Biochemist: The target is a nucleotidyltransferase domain-containing protein from Chloroflexota: MMAQAVVSSTPQKDLQQAVQILKDAGCSAVYLFGSQAKGNAHDQSDIDLAIQGCPEGRFFHLVGQLYMELDTRIDLVDLDNQGDPFVRRLIASGELVPIV

The starting binder is a nanobody: QVKLEESGGGLVQAGGSLRLSCAASGRTSSIIGMGWFRQTPGKERELVAAINWRSGSTHYADSVKGRFTISRDNAKSTVYLQMNSLKPEDTAVYYCAALTSRGTSQYWGPGTQVTVSS

A model of the two together, with the target as the first chain:
């Protein structure tokens, strides 16, 4: 049960706090991806998060808030921009792991 | 320190297009995101578009989706806003903004006026 589906060394405190910040801001879904989702992370690895339902006007400030409040660097991706080739590739990859 | 300089603003007829550019100089290696905000008198600045500097992932305000496109050139530390199908409601001062990893500082350009006449 140790969240073995996510074999990573993600600092659980920062991930939990990031998810809480995003949900409190009104994001409807949060996903983990990248090295943390694949279990290849080390202590200095970025946390890669993808979101849906980001409230109007909040994305830029959320990026800054996550960076300011956490010790771990957060890379935040907005899945609602599906015209973006990066987003389409990420969705198609199957590597998104739901958190909320 | 990061310094931002916008260009490309001006007067355009409704239905027309403009392309804004914003060049960053200084400690640009610390940039984690860039974006465009706009402001009309008496209102708060609103986010128009943003781009994640590493991944290139984008975000848009609902009012501009499908009409505006943000893009970047990381080698030139420059962000662009292609503004199509412009409406009188798009009239505003457009500000370029950068977020940096050092202190999570926000840097702002001086702004460029965009005026859309009917």
């Amino acid at each position: 049960m140790m969240a073995q589906a996510v074999v990573s060394s993600t600092p659980q405190k920062d991930l939990q706090q990031a998810v809480q910040i995003l949900k409190d801001a009104g994001c409807s879904a949060v996903y983990l991806f990248g090295s943390q989702a694949k279990g290849n992370a080390h202590d200095q690895s970025d946390i890669d998060l993808a979101i849906q339902g980001c409230p109007e006007g909040r994305f830029f400030h959320l990026v800054g808030q996550l960076y300011m409040e956490l010790d771990t660097r957060i890379d935040l991706v907005d899945l609602d921009n599906q015209g973006d080739p990066f987003v389409r590739r990420l969705i198609a990859s199957g590597e998104l792991v739901p958190i909320v | 320190q990061v310094k931002l300089e916008e260009s490309g603003g001006g007067l355009v007829q409704a239905g027309g297009s403009l392309r804004l550019s914003c060049a960053a100089s200084g400690r640009t290696s610390s940039i984690i995101g860039m974006g465009w905000f706009r402001q009309t008198p008496g209102k708060e600045r609103e986010l128009v578009a943003a781009i994640n500097w590493r991944s290139g992932s984008t975000h848009y305000a609902d009012s501009v989706k499908g009409r505006f496109t943000i893009s970047r050139d990381n080698a030139k530390s420059t962000v662009y806003l292609q503004m199509n199908s412009l409406k009188p409601e798009d009239t505003a001062v457009y500000y370029c903004a950068a977020l940096t990893s050092r202190g999570t500082s926000q840097y702002w350009g001086p702004g460029t006026q965009v005026t859309v006449s009917s």

Where do they meet?

Structural biologist: The site combines a largely hydrophobic helical surface, including target F59, F60, V63 and Y67, with strands and loops carrying V77 and the acidic D46, D48, D75 and D78. The binder's CDR3 and framework cover the helical part, while CDR2 reaches the acidic part. All structures and binding outcomes here are computed, not measured.

Biochemist: Binder N52, in CDR2, hydrogen-bonds to target D75 and the L76 backbone. N52F would impair recognition. True?

Structural biologist: True, predicted recognition suffers. The variant cannot be placed reliably, but losing those hydrogen bonds is a plausible cause.

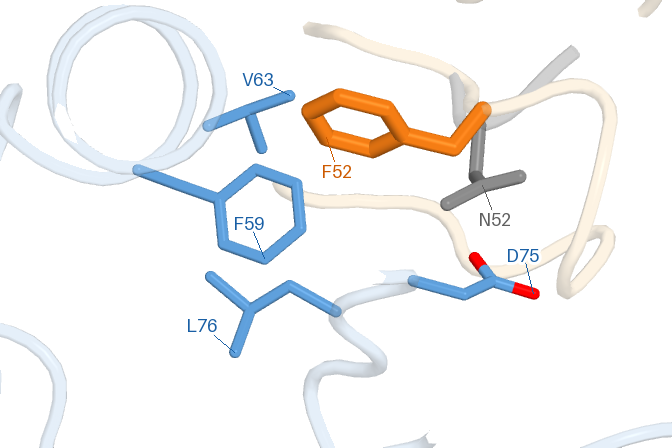
N52F laid onto the earlier pose, with the old side chain gray, the new one orange, and target F59, V63, D75 and L76 blue. Dashes in these pictures mark polar contacts in a single prediction; the text goes by what most predictions agree on, which may be fewer bonds.

Biochemist: Binder S101, in CDR3, rests against target Y67. My colleague thinks S101R binds more poorly. Your opinion?

Structural biologist: No, it is predicted to bind far more strongly and becomes the current lead. Arginine keeps the Y67 contact but approaches the target's positive R73, so the contacts alone don't explain the gain.

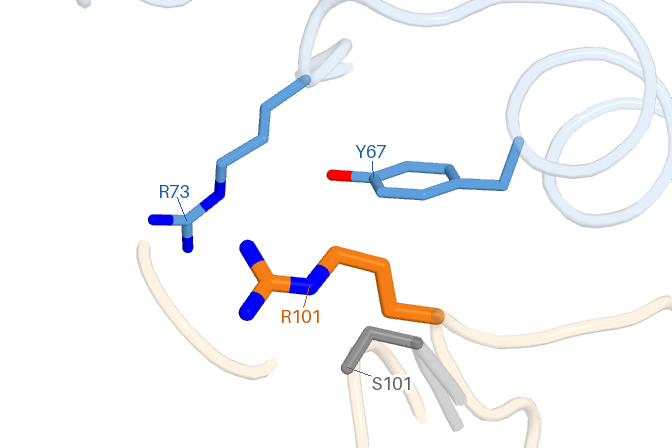
S101R beside target Y67 and R73.

Biochemist: Binder S57, in CDR2, grazes target D75, L76, V77 and D84. Would S57N be a step backward?

Structural biologist: Yes, modelled binding worsens sharply. No dependable arrangement emerges; perhaps the larger amide lacks room.

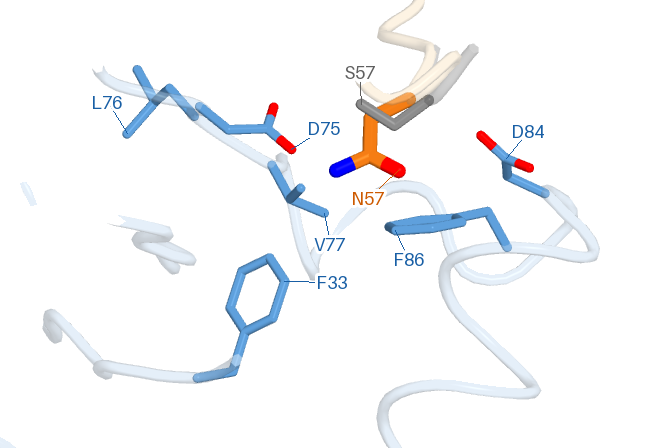
S57N laid onto the earlier pose, near target D75, L76, V77 and D84.

Biochemist: Binder Q106, in CDR3, lightly brushes target F60 and H61. Q106E would impair recognition. True?

Structural biologist: Not true; predicted recognition stays steady, and the lead keeps glutamine. Glutamate hydrogen-bonds to H61, and its similar length may make it an adequate substitute.

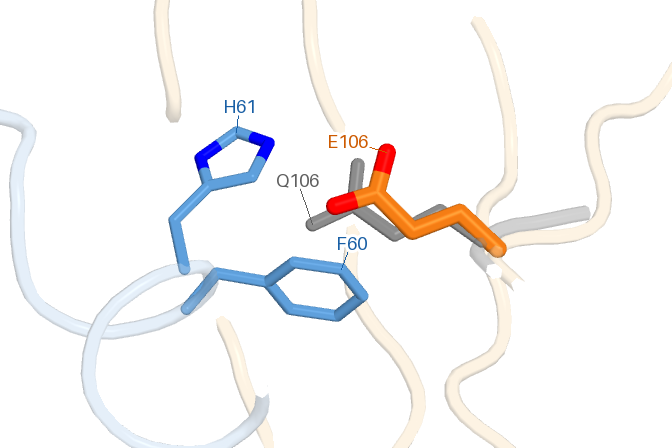
Q106E beside target F60 and H61.

Biochemist: Binder T104, in CDR3, leans on target M68. Does T104G weaken binding, as my colleague suspects?

Structural biologist: No, computed binding strengthens, and the swap joins S101R in the current lead. Glycine only skims target G64, Y67 and M68, and binder S55 loses its hydrogen bond to target D75. Those contacts don't account for the improvement; extra backbone freedom might.

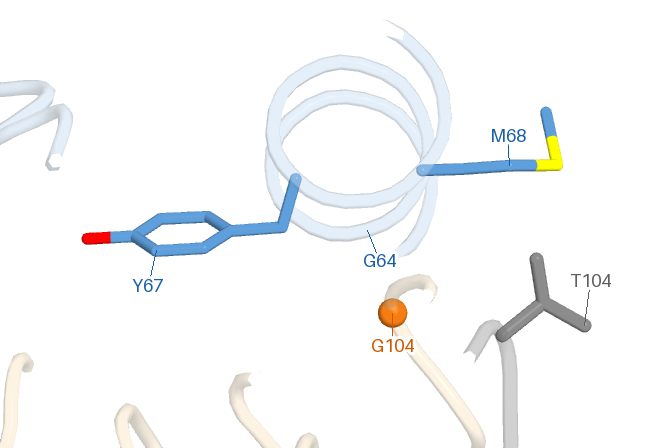
T104G beside target G64, Y67 and M68.

Biochemist: Binder Q106 now lies against target F60 and hydrogen-bonds to H61. Would Q106N be a step backward?

Structural biologist: Yes, predicted binding worsens. Asparagine keeps F60 but loses the H61 bond, although binder A50 and R101 gain contact with target F60 and Y67, respectively. Since glutamate is tolerated, the shorter reach probably matters.

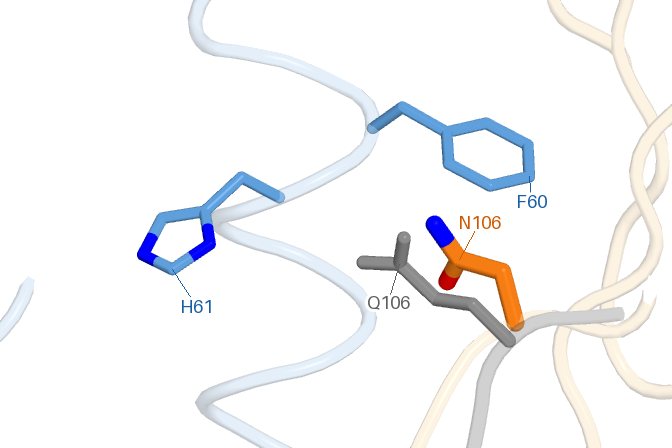
Q106N beside target F60 and H61.

Biochemist: Binder R101 sits near the like-charged target R73. Reverting it with R101S would impair recognition. True?

Structural biologist: True, and the predicted loss is large, so arginine stays. Serine touches target Y67 and removes the charge pairing. Apparently arginine's length or charge is worth more than any local repulsion costs.

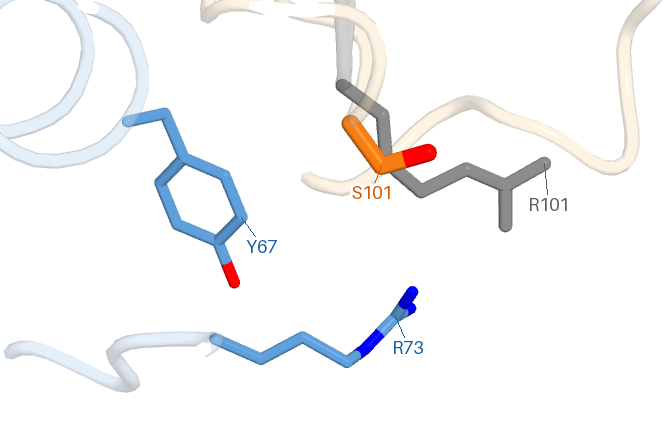
R101S beside target Y67 and R73.

Biochemist: Binder S55, in CDR2, contacts target F86. My colleague expects S55I to bind more poorly than the current lead. Do you agree?

Structural biologist: No, it binds more strongly in the model and is carried forward. Isoleucine lies against both target F86 and D75, while binder D62 gains packing with target E56. The larger hydrophobic side chain probably covers the F86 ring better.

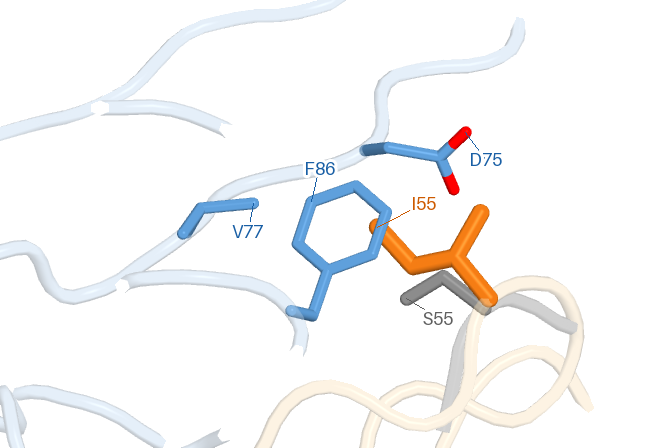
S55I beside target D75, V77 and F86.

Biochemist: Binder S57 now nestles against target V77 and F86. Would S57R be a step backward?

Structural biologist: Yes, a large one by prediction. The variant has no convincing placement. Despite the acidic residues nearby, this spot may be too cramped for arginine.

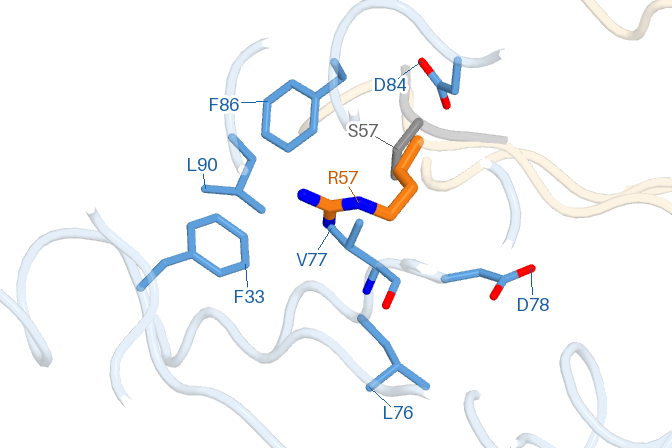
S57R laid onto the earlier pose, near target V77, D78, D84 and F86.

Biochemist: Binder L99, in CDR3, fits against target F60, V63 and G64. L99W would impair recognition. True?

Structural biologist: True, predicted recognition falls steeply. Tryptophan retains only F60, and binder L47, H59 and Q106 lose packing with target G57, D78 and F60, respectively. The bulky ring may push the surfaces apart.

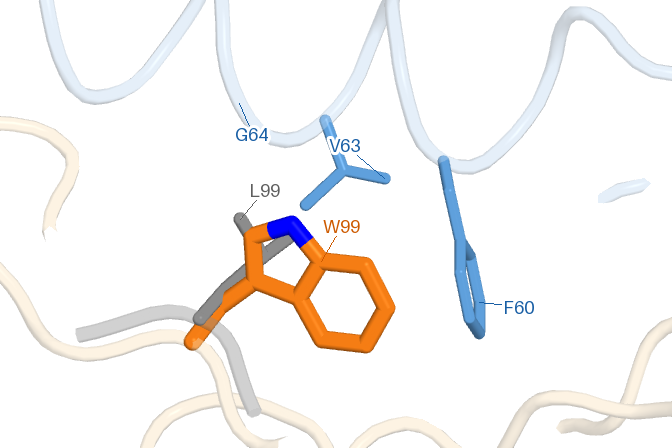
L99W beside target F60, V63 and G64.

Biochemist: Binder G103, in CDR3, makes glancing contact with target G64, Y67 and M68. Is G103F a poorer binder, as my colleague thinks?

Structural biologist: No, computed binding is comparable, and glycine stays. Phenylalanine hardly reaches Y67 and M68, so it probably buries little extra surface.

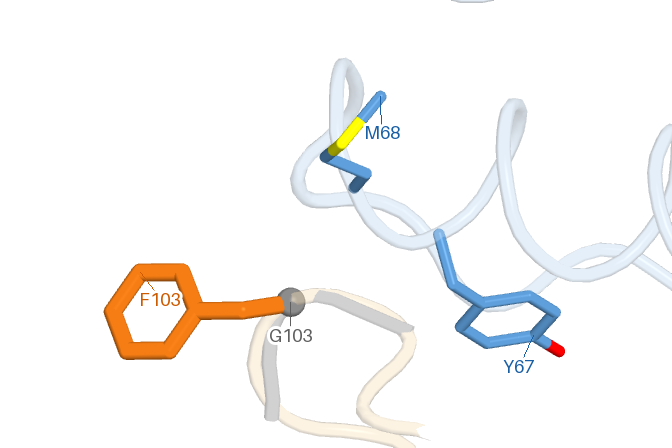
G103F beside target Y67 and M68.

Biochemist: In the current lead, binder R101 lies along target Y67 and R73. Would R101K be a step backward?

Structural biologist: No, the prediction is more like standing still, so arginine remains. Lysine keeps Y67 and stays near R73's charge. With serine faring so much worse, a long, positive side chain seems to be what counts, possibly because the wider site is acidic.

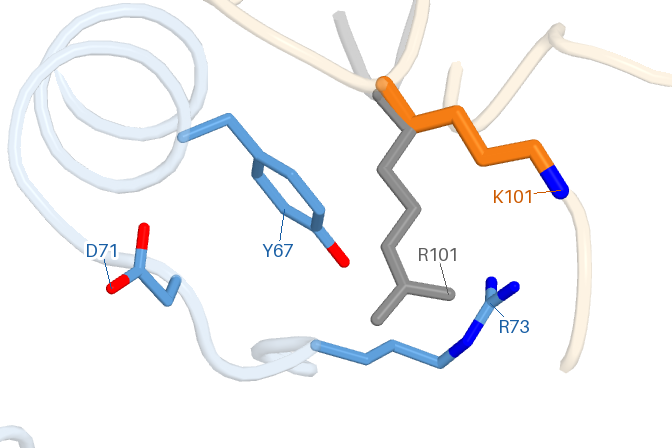
R101K beside target Y67, D71 and R73.

Biochemist: Back to binder S57, against target V77 and F86. S57K would impair recognition. True?

Structural biologist: True, severely so in the prediction. Its binding geometry is uncertain, but crowding would fit the asparagine and arginine results too.

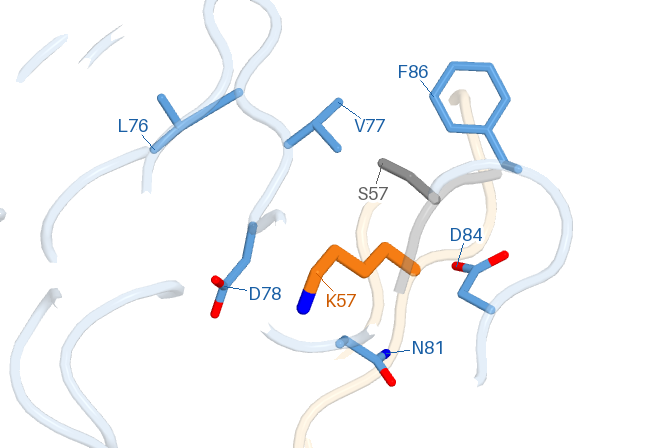
S57K near target V77, D78, D84 and F86.

Biochemist: Binder N52 still hydrogen-bonds to target D75. My colleague thinks N52F would weaken the current lead. What is your view?

Structural biologist: Your colleague is right; expected binding is far weaker. Phenylalanine trades that bond for contact with target F59 and V63. Binder A50 gains packing with target F60, and binder R54 with target D46 and D75, but binder S57 loses target V77 and F86. The ring likely unsettles CDR2 while removing a polar anchor.

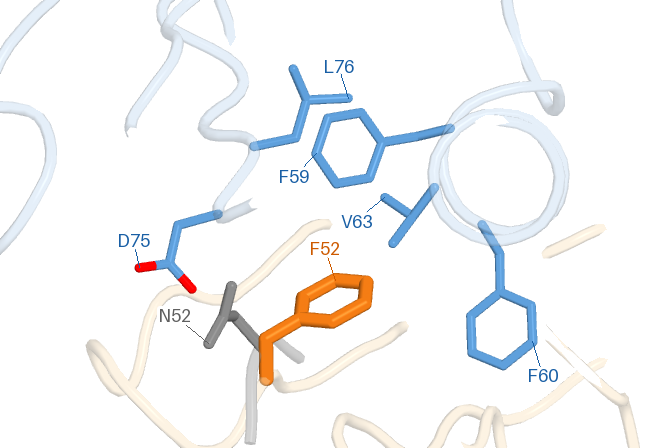
N52F near target F59, F60, V63 and D75.

Biochemist: Binder G35, in CDR1, is just within reach of target F60. Would G35N be a step backward?

Structural biologist: Yes, predicted binding is much worse. With no trustworthy structure, I can only infer that glycine leaves space that F60 needs.

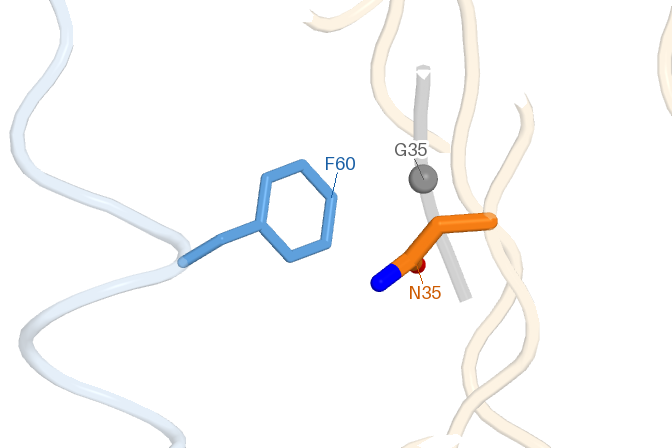
G35N beside target F60.

Biochemist: Binder L99 spans target F60, V63 and G64. L99F would impair recognition. True?

Structural biologist: True, modelled recognition drops heavily. Phenylalanine holds F60 and G64 but misses V63. Binder A50 gains contact with F60, yet binder L47, I55 and Q106 lose packing with target G57, D75 and F60, respectively. As with tryptophan, being hydrophobic seems insufficient without leucine's shape.

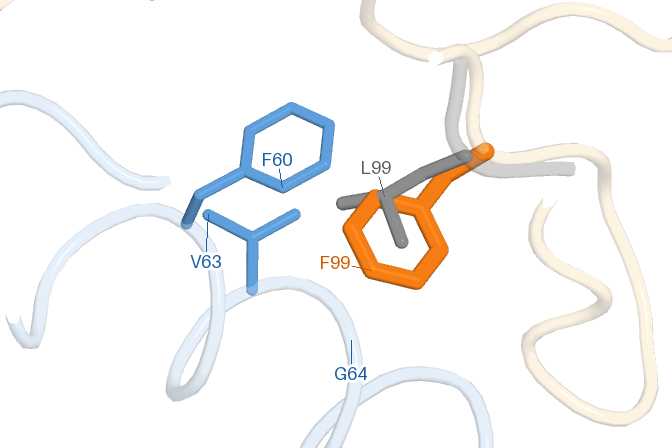
L99F beside target F60, V63 and G64.

Biochemist: S57G removes the binder side chain touching target V77 and F86. Is my colleague right to expect poorer binding?

Structural biologist: Yes, predicted binding weakens, though less drastically than with the larger replacements. Glycine loses both contacts and merely grazes target D84. Serine seems big enough to fill the space without crowding it.

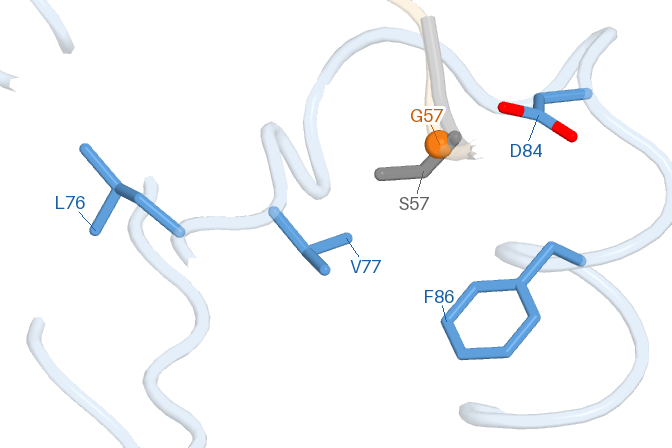
S57G near target L76, V77, D84 and F86.

Biochemist: Would L99D be a step backward, where the binder's leucine meets target F60, V63 and G64?

Structural biologist: Yes, computed binding worsens greatly. Aspartate touches only F60, and binder D62 loses its backbone hydrogen bond and packing with target E56. A short, charged group probably fills this hydrophobic spot poorly and is costly to bury.

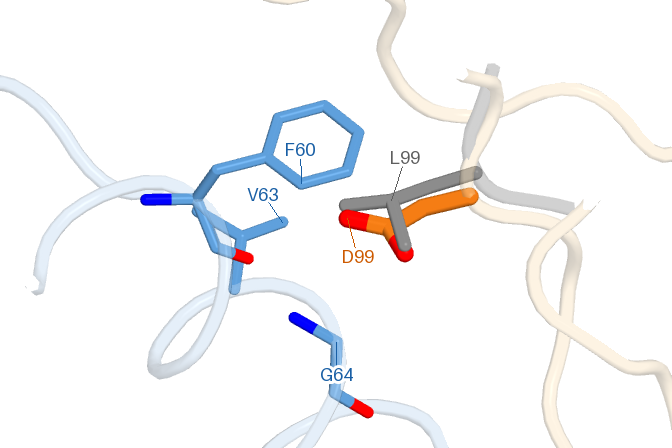
L99D beside target F60, V63 and G64.

Biochemist: Which design comes out best overall?

Structural biologist: The one carrying S55I, S101R and T104G, predicted to bind far better than the start, with a confidently modelled interface: QVKLEESGGGLVQAGGSLRLSCAASGRTSSIIGMGWFRQTPGKERELVAAINWRIGSTHYADSVKGRFTISRDNAKSTVYLQMNSLKPEDTAVYYCAALTRRGGSQYWGPGTQVTVSS

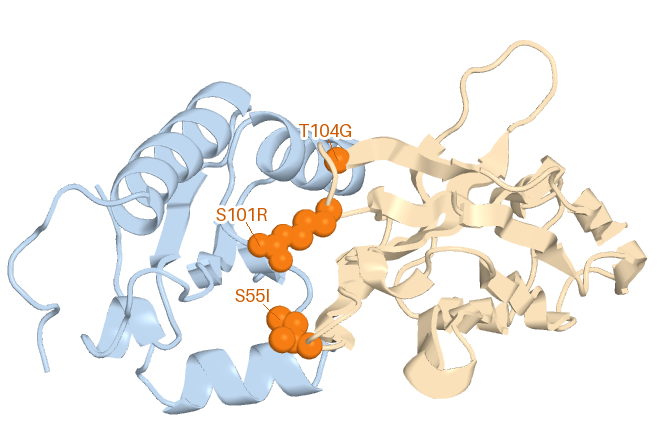
The whole final complex, with the target pale blue, the binder pale orange, and the swaps S55I, S101R and T104G as orange spheres.

Biochemist: So what does this target want from a binder?

Structural biologist: The predictions favor a close hydrophobic fit around target F60, supplied by binder F37, L47, A97 and L99, with glycine at 35. Binder position 106 does best with glutamine or glutamate, long enough to reach target H61. Near target Y67, they favor arginine or lysine at binder 101 and glycine over threonine at 104.

In CDR2, they favor asparagine at 52 to bond with target D75, isoleucine at 55 against target F86, and a small serine at 57 against target V77 and F86. Binder R54 forms salt bridges with target D46, D48 and D75, binder T58 hydrogen-bonds to target N81 and D84, and binder H59 to target D78, though no swap tests those positions.

The predictions argue against aromatics or aspartate at binder 99, phenylalanine at 52, asparagine at 35 or 106, serine at 101, and either enlarging or removing the side chain at 57.